Editing an antibody against an RNA polymerase alpha domain

The target is the C-terminal domain of the RNA polymerase alpha chain from bacterium A37T11: MEYTEDFLHQPFKELGFSKEFCAVTEHLGYFTLADLLKQTPEYLSTLPGFDRRLKLEYISYLQQKGVSHYLD

The starting binder is an antibody Fv: VH: EVQLQQSGAELVRPGALVKLSCKASGFSLTDYDIHWVKQRPEQGLEWIGWIRPELGSTIYDPRFRGKASITADTSSNTAYLQLSSLTSEDAAVYYCATDDVEDDIAFAYWGQGTTLTVSA VL: DIQMTQSPSSLFASLGGKVTITCKASQDINDELAWFQHKPGKGPRLLIHYATTLAPGIPSRFSGSGSGRDYSFSISNLEPEDIATYYCLQYYNLFTFGGGTKLEIK

Modelled complex:
């Protein structure tokens, strides 16, 4: 499913994510929220460096933007 | 010594607003996340939400969206829970607790609780 | 939305005995489960995190086990100070407490 919200296709740095979040996700090959949403939260939790601290930052942003239902 | 000291008991009227505080000592809120938890008699513990004080980022349980607002002031090392439009259902003991996400230890330290009573 | 079913809701035991409490998650939670002791007038106390790891200062008569969806918590050599309500918590996807188990010692 293609996500239509423009911010889901913007680089993390432009959205105000922490430096650690940007560094870890971009090292893993994820550059936008749409990239992360292609993966389940379970799978993301297995990736090196994507720990619970980054997972909570991710979920918090999606909830703030009213799109956390995309994690279902 | 890590400690969370919560504000004293509150007696409020229905429809009012209250702001509860949770002051950290022995550590900096820039290093820990904070949870708020509700405990009603006979109903156990309910997670309200979470804040990362360094960033101001929050997550709420859907049942508390529009009821609860969580903030933090890192300069005073204090987290806050604001409850609006109070009803008898909001009468409870409210706890704050730490989340040490670096060591992956959720709810490692808890405050002593704040009792909120809502008068008729 | 992960649901936690804790059993039993209450139990009685004898001093020096052993009790076991269970929590079942609605999905696999990858051992991200904690156990707490709660006494009236105090904040809850963390006993076990990551299903089996004792928190600092917690005596070894407390133990946790399980994996996947099914987790257990035991107290051996029961002491009077163990009278409390015990809760599990999953922290794999957001946070959900179990319903609690009230322990009474006779």
């Amino acid at each position: 499913m293609e996500y239509t919200e423009d911010f889901l296709h913007q680089p993390f740095k432009e959205l105000g994510f922490s430096k650690e979040f940007c560094a870890v996700t971009e090292h893993l090959g994820y550059f936008t929220l749409a990239d992360l949403l292609k993966q389940t939260p379970e799978y993301l939790s297995t990736l090196p460096g994507f720990d619970r601290r980054l997972k909570l930052e991710y979920i918090s942003y999606l909830q703030q933007k009213g799109v956390s239902h995309y994690l279902d | 010594e890590v400690q969370l000291q919560q504000s004293g008991a509150e007696l409020v009227r229905p429809g009012a607003l209250v702001k509860l505080s949770c002051k950290a000592s022995g550590f900096s809120l820039t290093d820990y996340d904070i949870h708020w938890v509700k405990q009603r008699p006979e109903q156990g513990l309910e997670w309200i939400g979470w804040i990362r004080p360094e960033l101001g980022s929050t997550i709420y349980d859907p049942r508390f969206r529009g009821k609860a607002s969580i903030t933090a002031d890192t300069s005073s090392n204090t987290a806050y829970l604001q409850l609006s439009s109070l009803t008898s259902e909001d009468a409870a003991v409210y706890y704050c607790a730490t989340d040490d996400v670096e060591d992956d230890i959720a709810f490692a330290y808890w405050g002593q609780g704040t009792t909120l009573t809502v008068s008729a | 939305d992960i649901q936690m079913t804790q059993s039993p809701s209450s139990l009685f035991a004898s001093l020096g005995g052993k009790v076991t409490i269970t929590c079942k998650a609605s999905q696999d939670i990858n051992d991200e489960l904690a156990w707490f002791q709660h006494k009236p007038g105090k904040g809850p106390r963390l006993l076990i995190h990551y299903a089996t790891t004792l928190a600092p200062g917690i005596p070894s008569r407390f133990s946790g086990s399980g994996s996947g969806r099914d987790y257990s918590f035991s107290i051996s050599n029961l002491e009077p100070e163990d009278i409390a309500t015990y809760y599990c918590l999953q922290y794999y996807n957001l946070f959900t407490f179990g319903g609690g188990t009230k322990l009474e010692i006779k």

Binder residues carry H: for the heavy chain or L: for the light chain, while target residues have no prefix. Numbering runs sequentially along each chain rather than following an antibody scheme. All structures here are computed, so every effect on binding is a prediction, not a measurement.

The site is mostly helical. At the start, acidic residues of CDR-H3 pair with R52 and R53, and H:R52 pairs with E57. CDR-H2 and CDR-L3 cover L56 and I59, and the binder's backbone forms hydrogen bonds with K55, S60 and Q63. Each variant is compared with the baseline, the best design up to that point.

1. What happens with H:D104→T in CDR-H3 and L:Y91→R in CDR-L3? Predicted binding is much weaker. H:D104 loses its salt bridge to R52, and the threonine finds no lasting contact. L:R91 lies against R52 as the tyrosine did and adds a backbone hydrogen bond, but it brings two positive charges together. Removing an acid while adding a base probably makes this a poor setting for R52, though the two effects cannot be separated. The starting design remains the baseline.

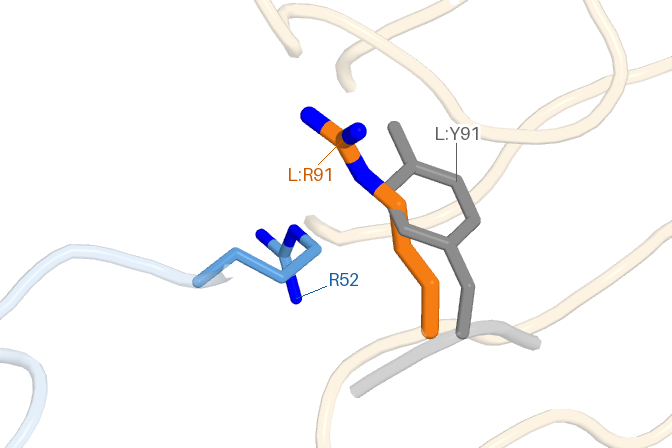
L:Y91→R beside R52, with the old side chain in gray, the new one in orange and the target in blue. Each close-up shows one of several predicted models, with close polar atoms joined by dashes; only those that persist from model to model count as bonds in the text.

2. How does the binder respond to H:D99→E in CDR-H3 and L:Y91→M? Predicted affinity is about the same, and neither edit is kept. The longer acid switches its salt bridge from R52 to R53, while L:M91 trades the ring's packing for a backbone hydrogen bond to R52. H:D104 also lets go of R52, but L:E32 takes it up and H:D33 pairs with R53. Both arginines still have acidic partners, which may explain the even result.

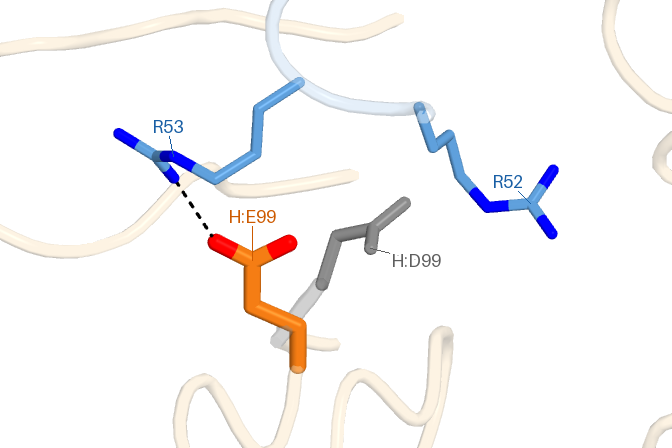
H:D99→E, shown with R52 and R53.

3. What comes of H:W50→L in CDR-H2 and L:F95→E in CDR-L3? This variant is a far poorer predicted binder and is dropped. Both original rings rest against L56, and the tryptophan also reaches S60. The variant cannot be placed reliably on the target, so its contacts are unknown. A plausible reading is that L56 loses its hydrophobic cover when one ring shrinks and the other gives way to a charge.

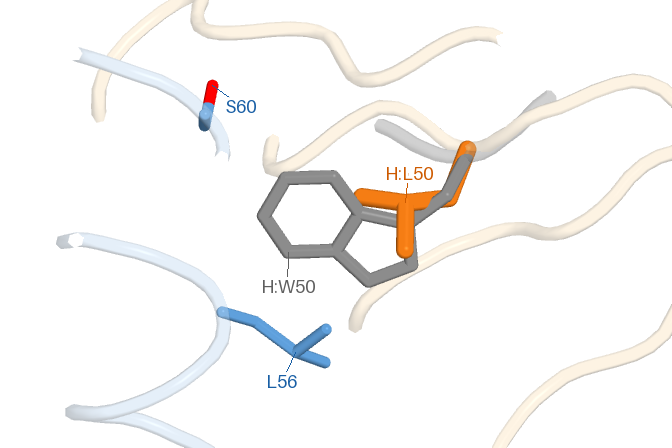
H:W50→L, shown with L56 and S60.

4. What do H:E54→D in CDR-H2 and L:N93→L in CDR-L3 do? Computed binding goes up. The asparagine only grazes I59, whereas the leucine settles among P41, I59 and L71, a nonpolar patch that suits its greasy side chain. Neither acid at H:54 holds a steady contact here, although H:D33 gains a salt bridge to R53. The leucine offers the more visible explanation, but it is not tested alone. Both edits enter the baseline.

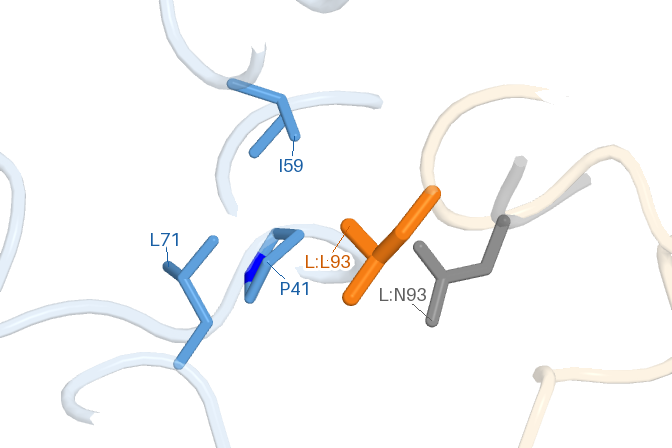
L:N93→L, shown with P41, I59 and L71.

5. What follows from L:Y91→E and L:Y92→Q, neighbors in CDR-L3? Predicted affinity is higher, and both edits are carried forward. L:Y91 only brushes R52 and K55 in the baseline, and the glutamate only brushes K55. L:Q92 keeps the contact with E42 and the backbone hydrogen bond to K55, but gives up the tyrosine's packing against P41. These contacts do not explain the gain, though an acid near R52 and K55 may help electrostatically.

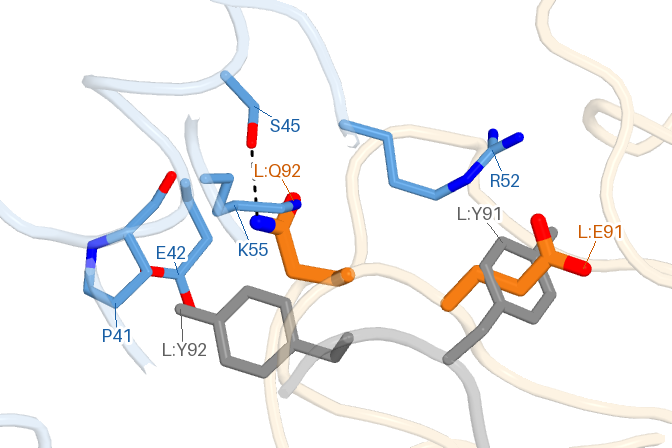
L:Y92→Q and L:Y91→E, shown with P41, E42, S45, R52 and K55.

6. What is the effect of H:D54→Y and H:D99→A? The pair is expected to reduce affinity. In the current baseline H:D54 forms a salt bridge with R53, and H:D99 forms one with R52. Neither replacement keeps a steady contact, and H:D33 loses R53 as well. New packing from H:W50 and H:A106 apparently cannot make up for the lost charge pairing. Both aspartates stay.

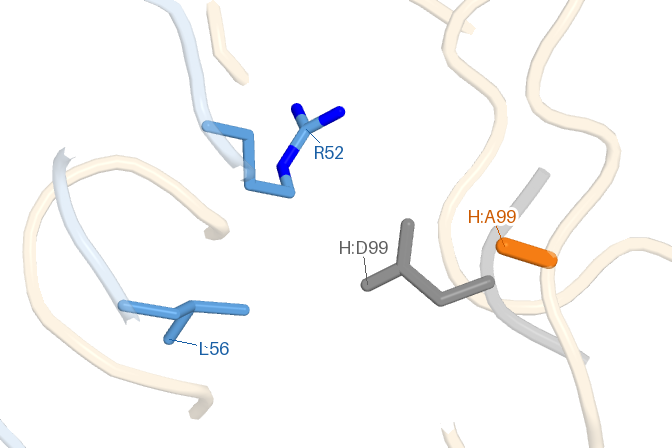
H:D99→A, shown with R52 and L56.

7. How does the design fare with H:Y32→G in CDR-H1 and L:D28→R in CDR-L1? Predicted binding is stronger, making this the new baseline. The tyrosine has no stable contact, and the glycine just skims R53. Position L:28 lies at the edge of E42 before and after, so reversing its charge may ease repulsion. Elsewhere, H:L55 comes to rest against S18 and E57, and H:A106 against R52, while H:D33 releases R53. The benefit may be largely indirect, and neither edit can claim it alone.

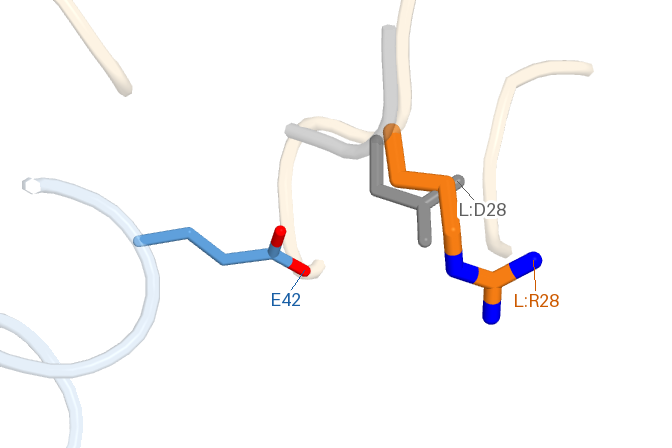
L:D28→R, shown with E42.

8. What about H:R52→H and H:S57→T, both in CDR-H2? Computed binding goes down, so the baseline stands. H:R52 forms a salt bridge with E57 and lies against R53 despite their like charges, whereas the shorter histidine holds neither. Threonine at H:57 grazes S60 just as serine does, but neighboring H:T58 loses its backbone hydrogen bond to S60. Together these losses may loosen the loop's hold on the helix.

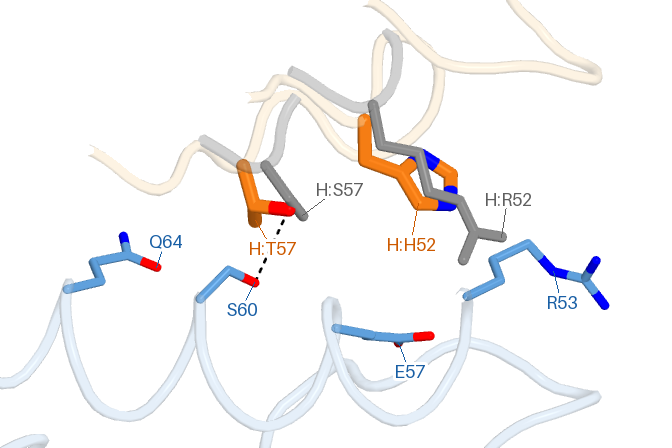
H:R52→H and H:S57→T, shown with R53, E57, S60 and Q64.

9. Where do H:D54→F and L:L93→P lead? Predicted affinity is lower, and both are discarded. H:D54 now only skirts R53, and the phenylalanine makes no steady contact. Proline at L:93 touches I59 in place of the leucine's P41, and may also constrain the loop. The salt bridge from H:R52 to E57 and the contact of H:L55 with S18 disappear. As in variant 6, a ring displaces the acid at H:54, but again a second edit clouds the cause.

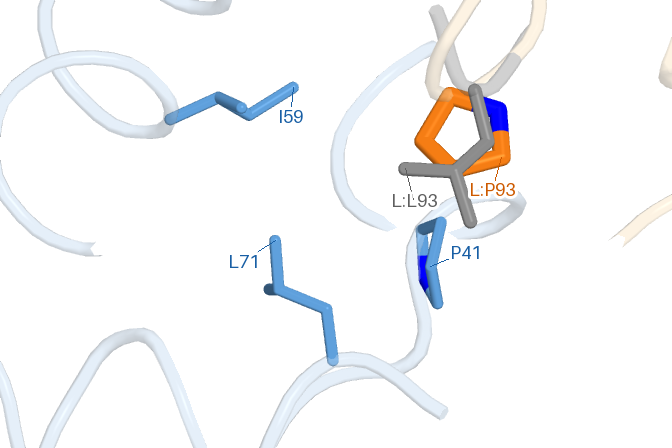
L:L93→P, shown with P41, I59 and L71.

10. What results from H:S57→Q and H:T58→Q in CDR-H2? Computed binding is essentially unchanged, as is the baseline. H:Q57 reaches E57, where the serine merely brushes S60, but H:R52 and H:L55 lose their contacts with E57. H:Q58 retains the hydrogen bond to S60, which comes from the backbone and so need not depend on threonine. Gains and losses seem to cancel.

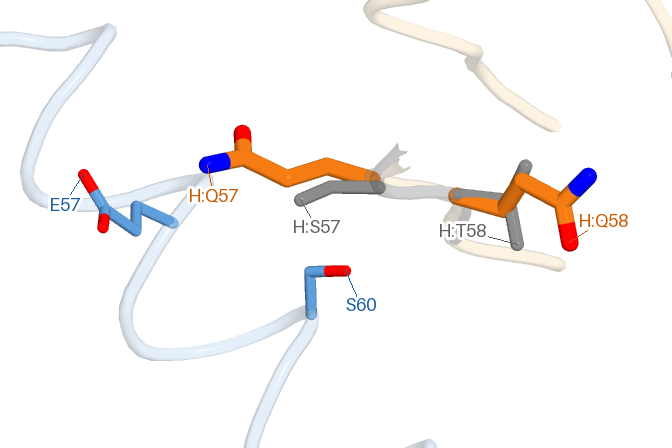
H:T58→Q and H:S57→Q, shown with E57 and S60.

11. How do H:V101→I and H:I105→L in CDR-H3 play out? Predicted affinity stays level, and the edits are left behind. Isoleucine leans on R53 as valine does, and leucine is as marginal to R52 as the isoleucine it replaces. H:D104 loses its backbone hydrogen bond to R52 with no evident net cost. Similar nonpolar side chains appear to do the same jobs here.

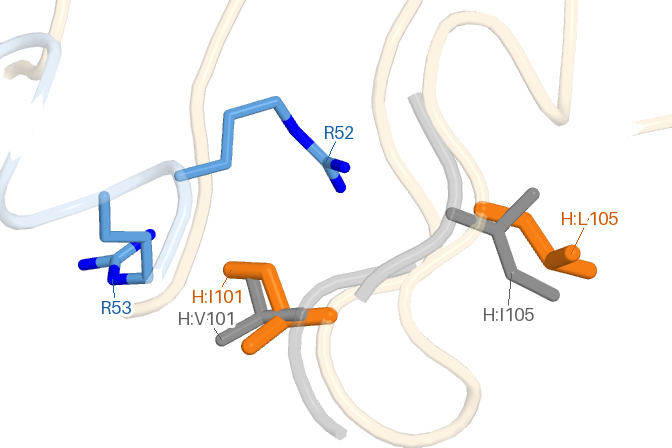
H:V101→I and H:I105→L, shown with R52 and R53.

12. What happens when H:R52→D accompanies L:L94→F in CDR-L3? The variant is about as good a predicted binder as the baseline, which is retained. The aspartate gives up the salt bridge to E57 and only grazes R53, but it also removes a like-charge pairing. L:F94 covers I59 as the leucine does. L:L93 gains L71, while H:V101 loses R53. Arginine at H:52 is therefore not indispensable, and the lost salt bridge alone is unlikely to explain variant 8.

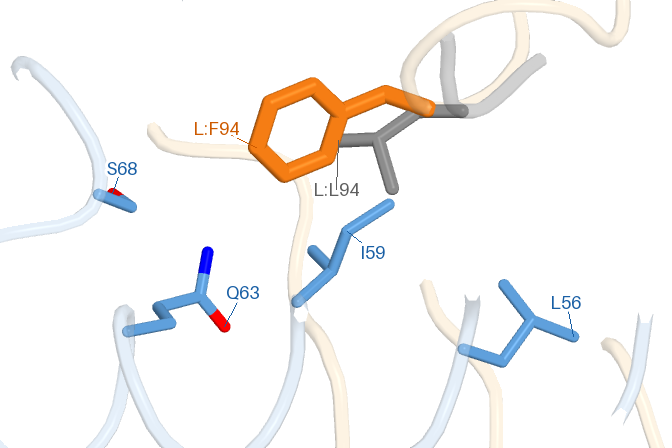
L:L94→F, shown with L56, I59, Q63 and S68.

13. What do H:F107→M in CDR-H3 and L:Q92→L bring? Predicted binding hardly moves, and neither is adopted. Position H:107 makes no steady contact in either form. In the current baseline L:Q92 hydrogen-bonds to S45 and the backbone of P41. Leucine exchanges these bonds for packing against P41, while keeping the E42 contact and the backbone bond to K55. L:N30 takes over S45, and L:E91 replaces H:D99 as a partner for R52, so neighbors seem able to compensate.

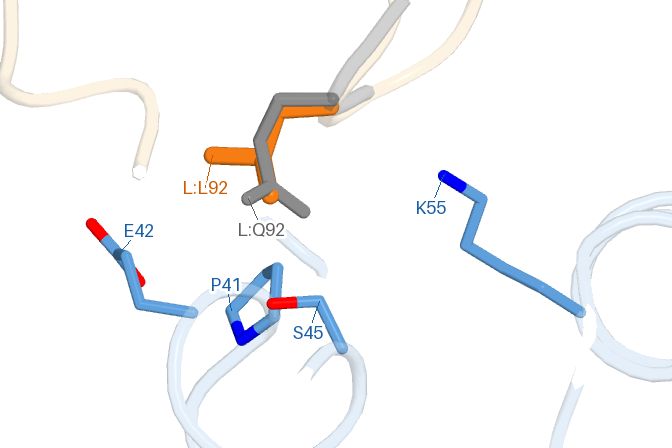
L:Q92→L, shown with P41, E42, S45 and K55.

14. What is the outcome of L:R28→N and L:L93→Y? These edits are expected to reduce affinity and are not kept. The asparagine loses the arginine's faint contact with E42. The tyrosine spreads over P41, I59 and L71, where the baseline leucine now touches only P41. However, L:Q92 loses its bond to the P41 backbone, and L:E32 turns from K55 to R52, which also exchanges H:D99 for L:E91. The larger ring may disturb its neighbors, or the missing positive charge may matter.

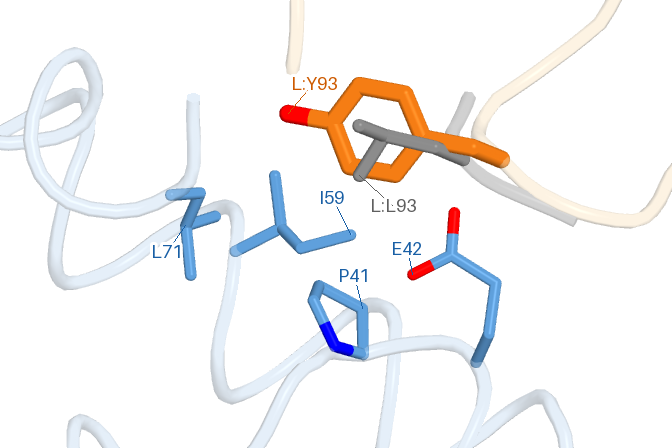
L:L93→Y, shown with P41, E42, I59 and L71.

15. What changes with H:T58→W and L:R28→H? Computed binding is much the same, so the baseline holds. The tryptophan preserves the backbone bond to S60 and adds packing against Q64, which also gains a hydrogen bond from the backbone of H:G56. Histidine stays at the fringe of E42, as arginine does. H:R52 loses its salt bridge to E57, perhaps offsetting the wider contact.

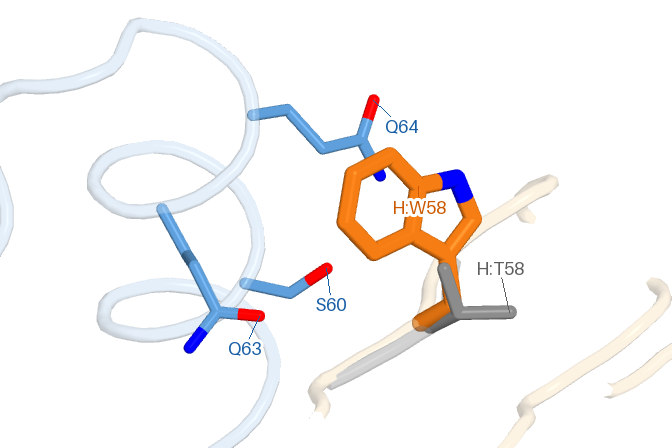
H:T58→W, shown with S60, Q63 and Q64.

The best design overall is variant 7, which carries H:Y32→G, H:E54→D, L:D28→R, L:Y91→E, L:Y92→Q and L:N93→L. Its predicted binding is far stronger than that of the starting design, and its interface is modeled with confidence.

Its sequence is: VH: EVQLQQSGAELVRPGALVKLSCKASGFSLTDGDIHWVKQRPEQGLEWIGWIRPDLGSTIYDPRFRGKASITADTSSNTAYLQLSSLTSEDAAVYYCATDDVEDDIAFAYWGQGTTLTVSA VL: DIQMTQSPSSLFASLGGKVTITCKASQRINDELAWFQHKPGKGPRLLIHYATTLAPGIPSRFSGSGSGRDYSFSISNLEPEDIATYYCLQEQLLFTFGGGTKLEIK

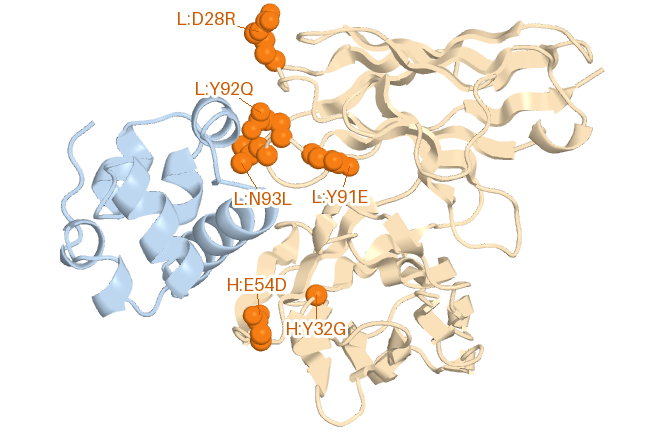
The whole final complex, with the target in pale blue, the binder in pale orange and side chains that differ from the start as orange spheres.

What does this target want from a binder? Since every variant pairs two edits, the lessons about single positions are inferences. The predictions favor acids around R52, R53 and K55, supplied by H:D99, H:D104 and L:E32, with H:D54 and L:E91 nearby. Partners can be exchanged, but variants that strip these acids away do poorly, especially when an arginine also arrives at L:91.

The predictions also favor nonpolar cover for L56 and I59, with rings at H:50 and L:95, isoleucine at H:59, and leucine or phenylalanine at L:94. Beside P41, leucine at L:93 is preferred. Backbone hydrogen bonds from H:58 to S60 and from L:92 to K55 tolerate quite different side chains, while H:Y60 anchors Q63. Near E42, arginine or histidine at L:28 appears suitable.

The changes to avoid, on these predictions, are a smaller or charged side chain in place of the rings over L56, added positive charge beside R52, an aromatic residue at H:54, and proline or tyrosine at L:93.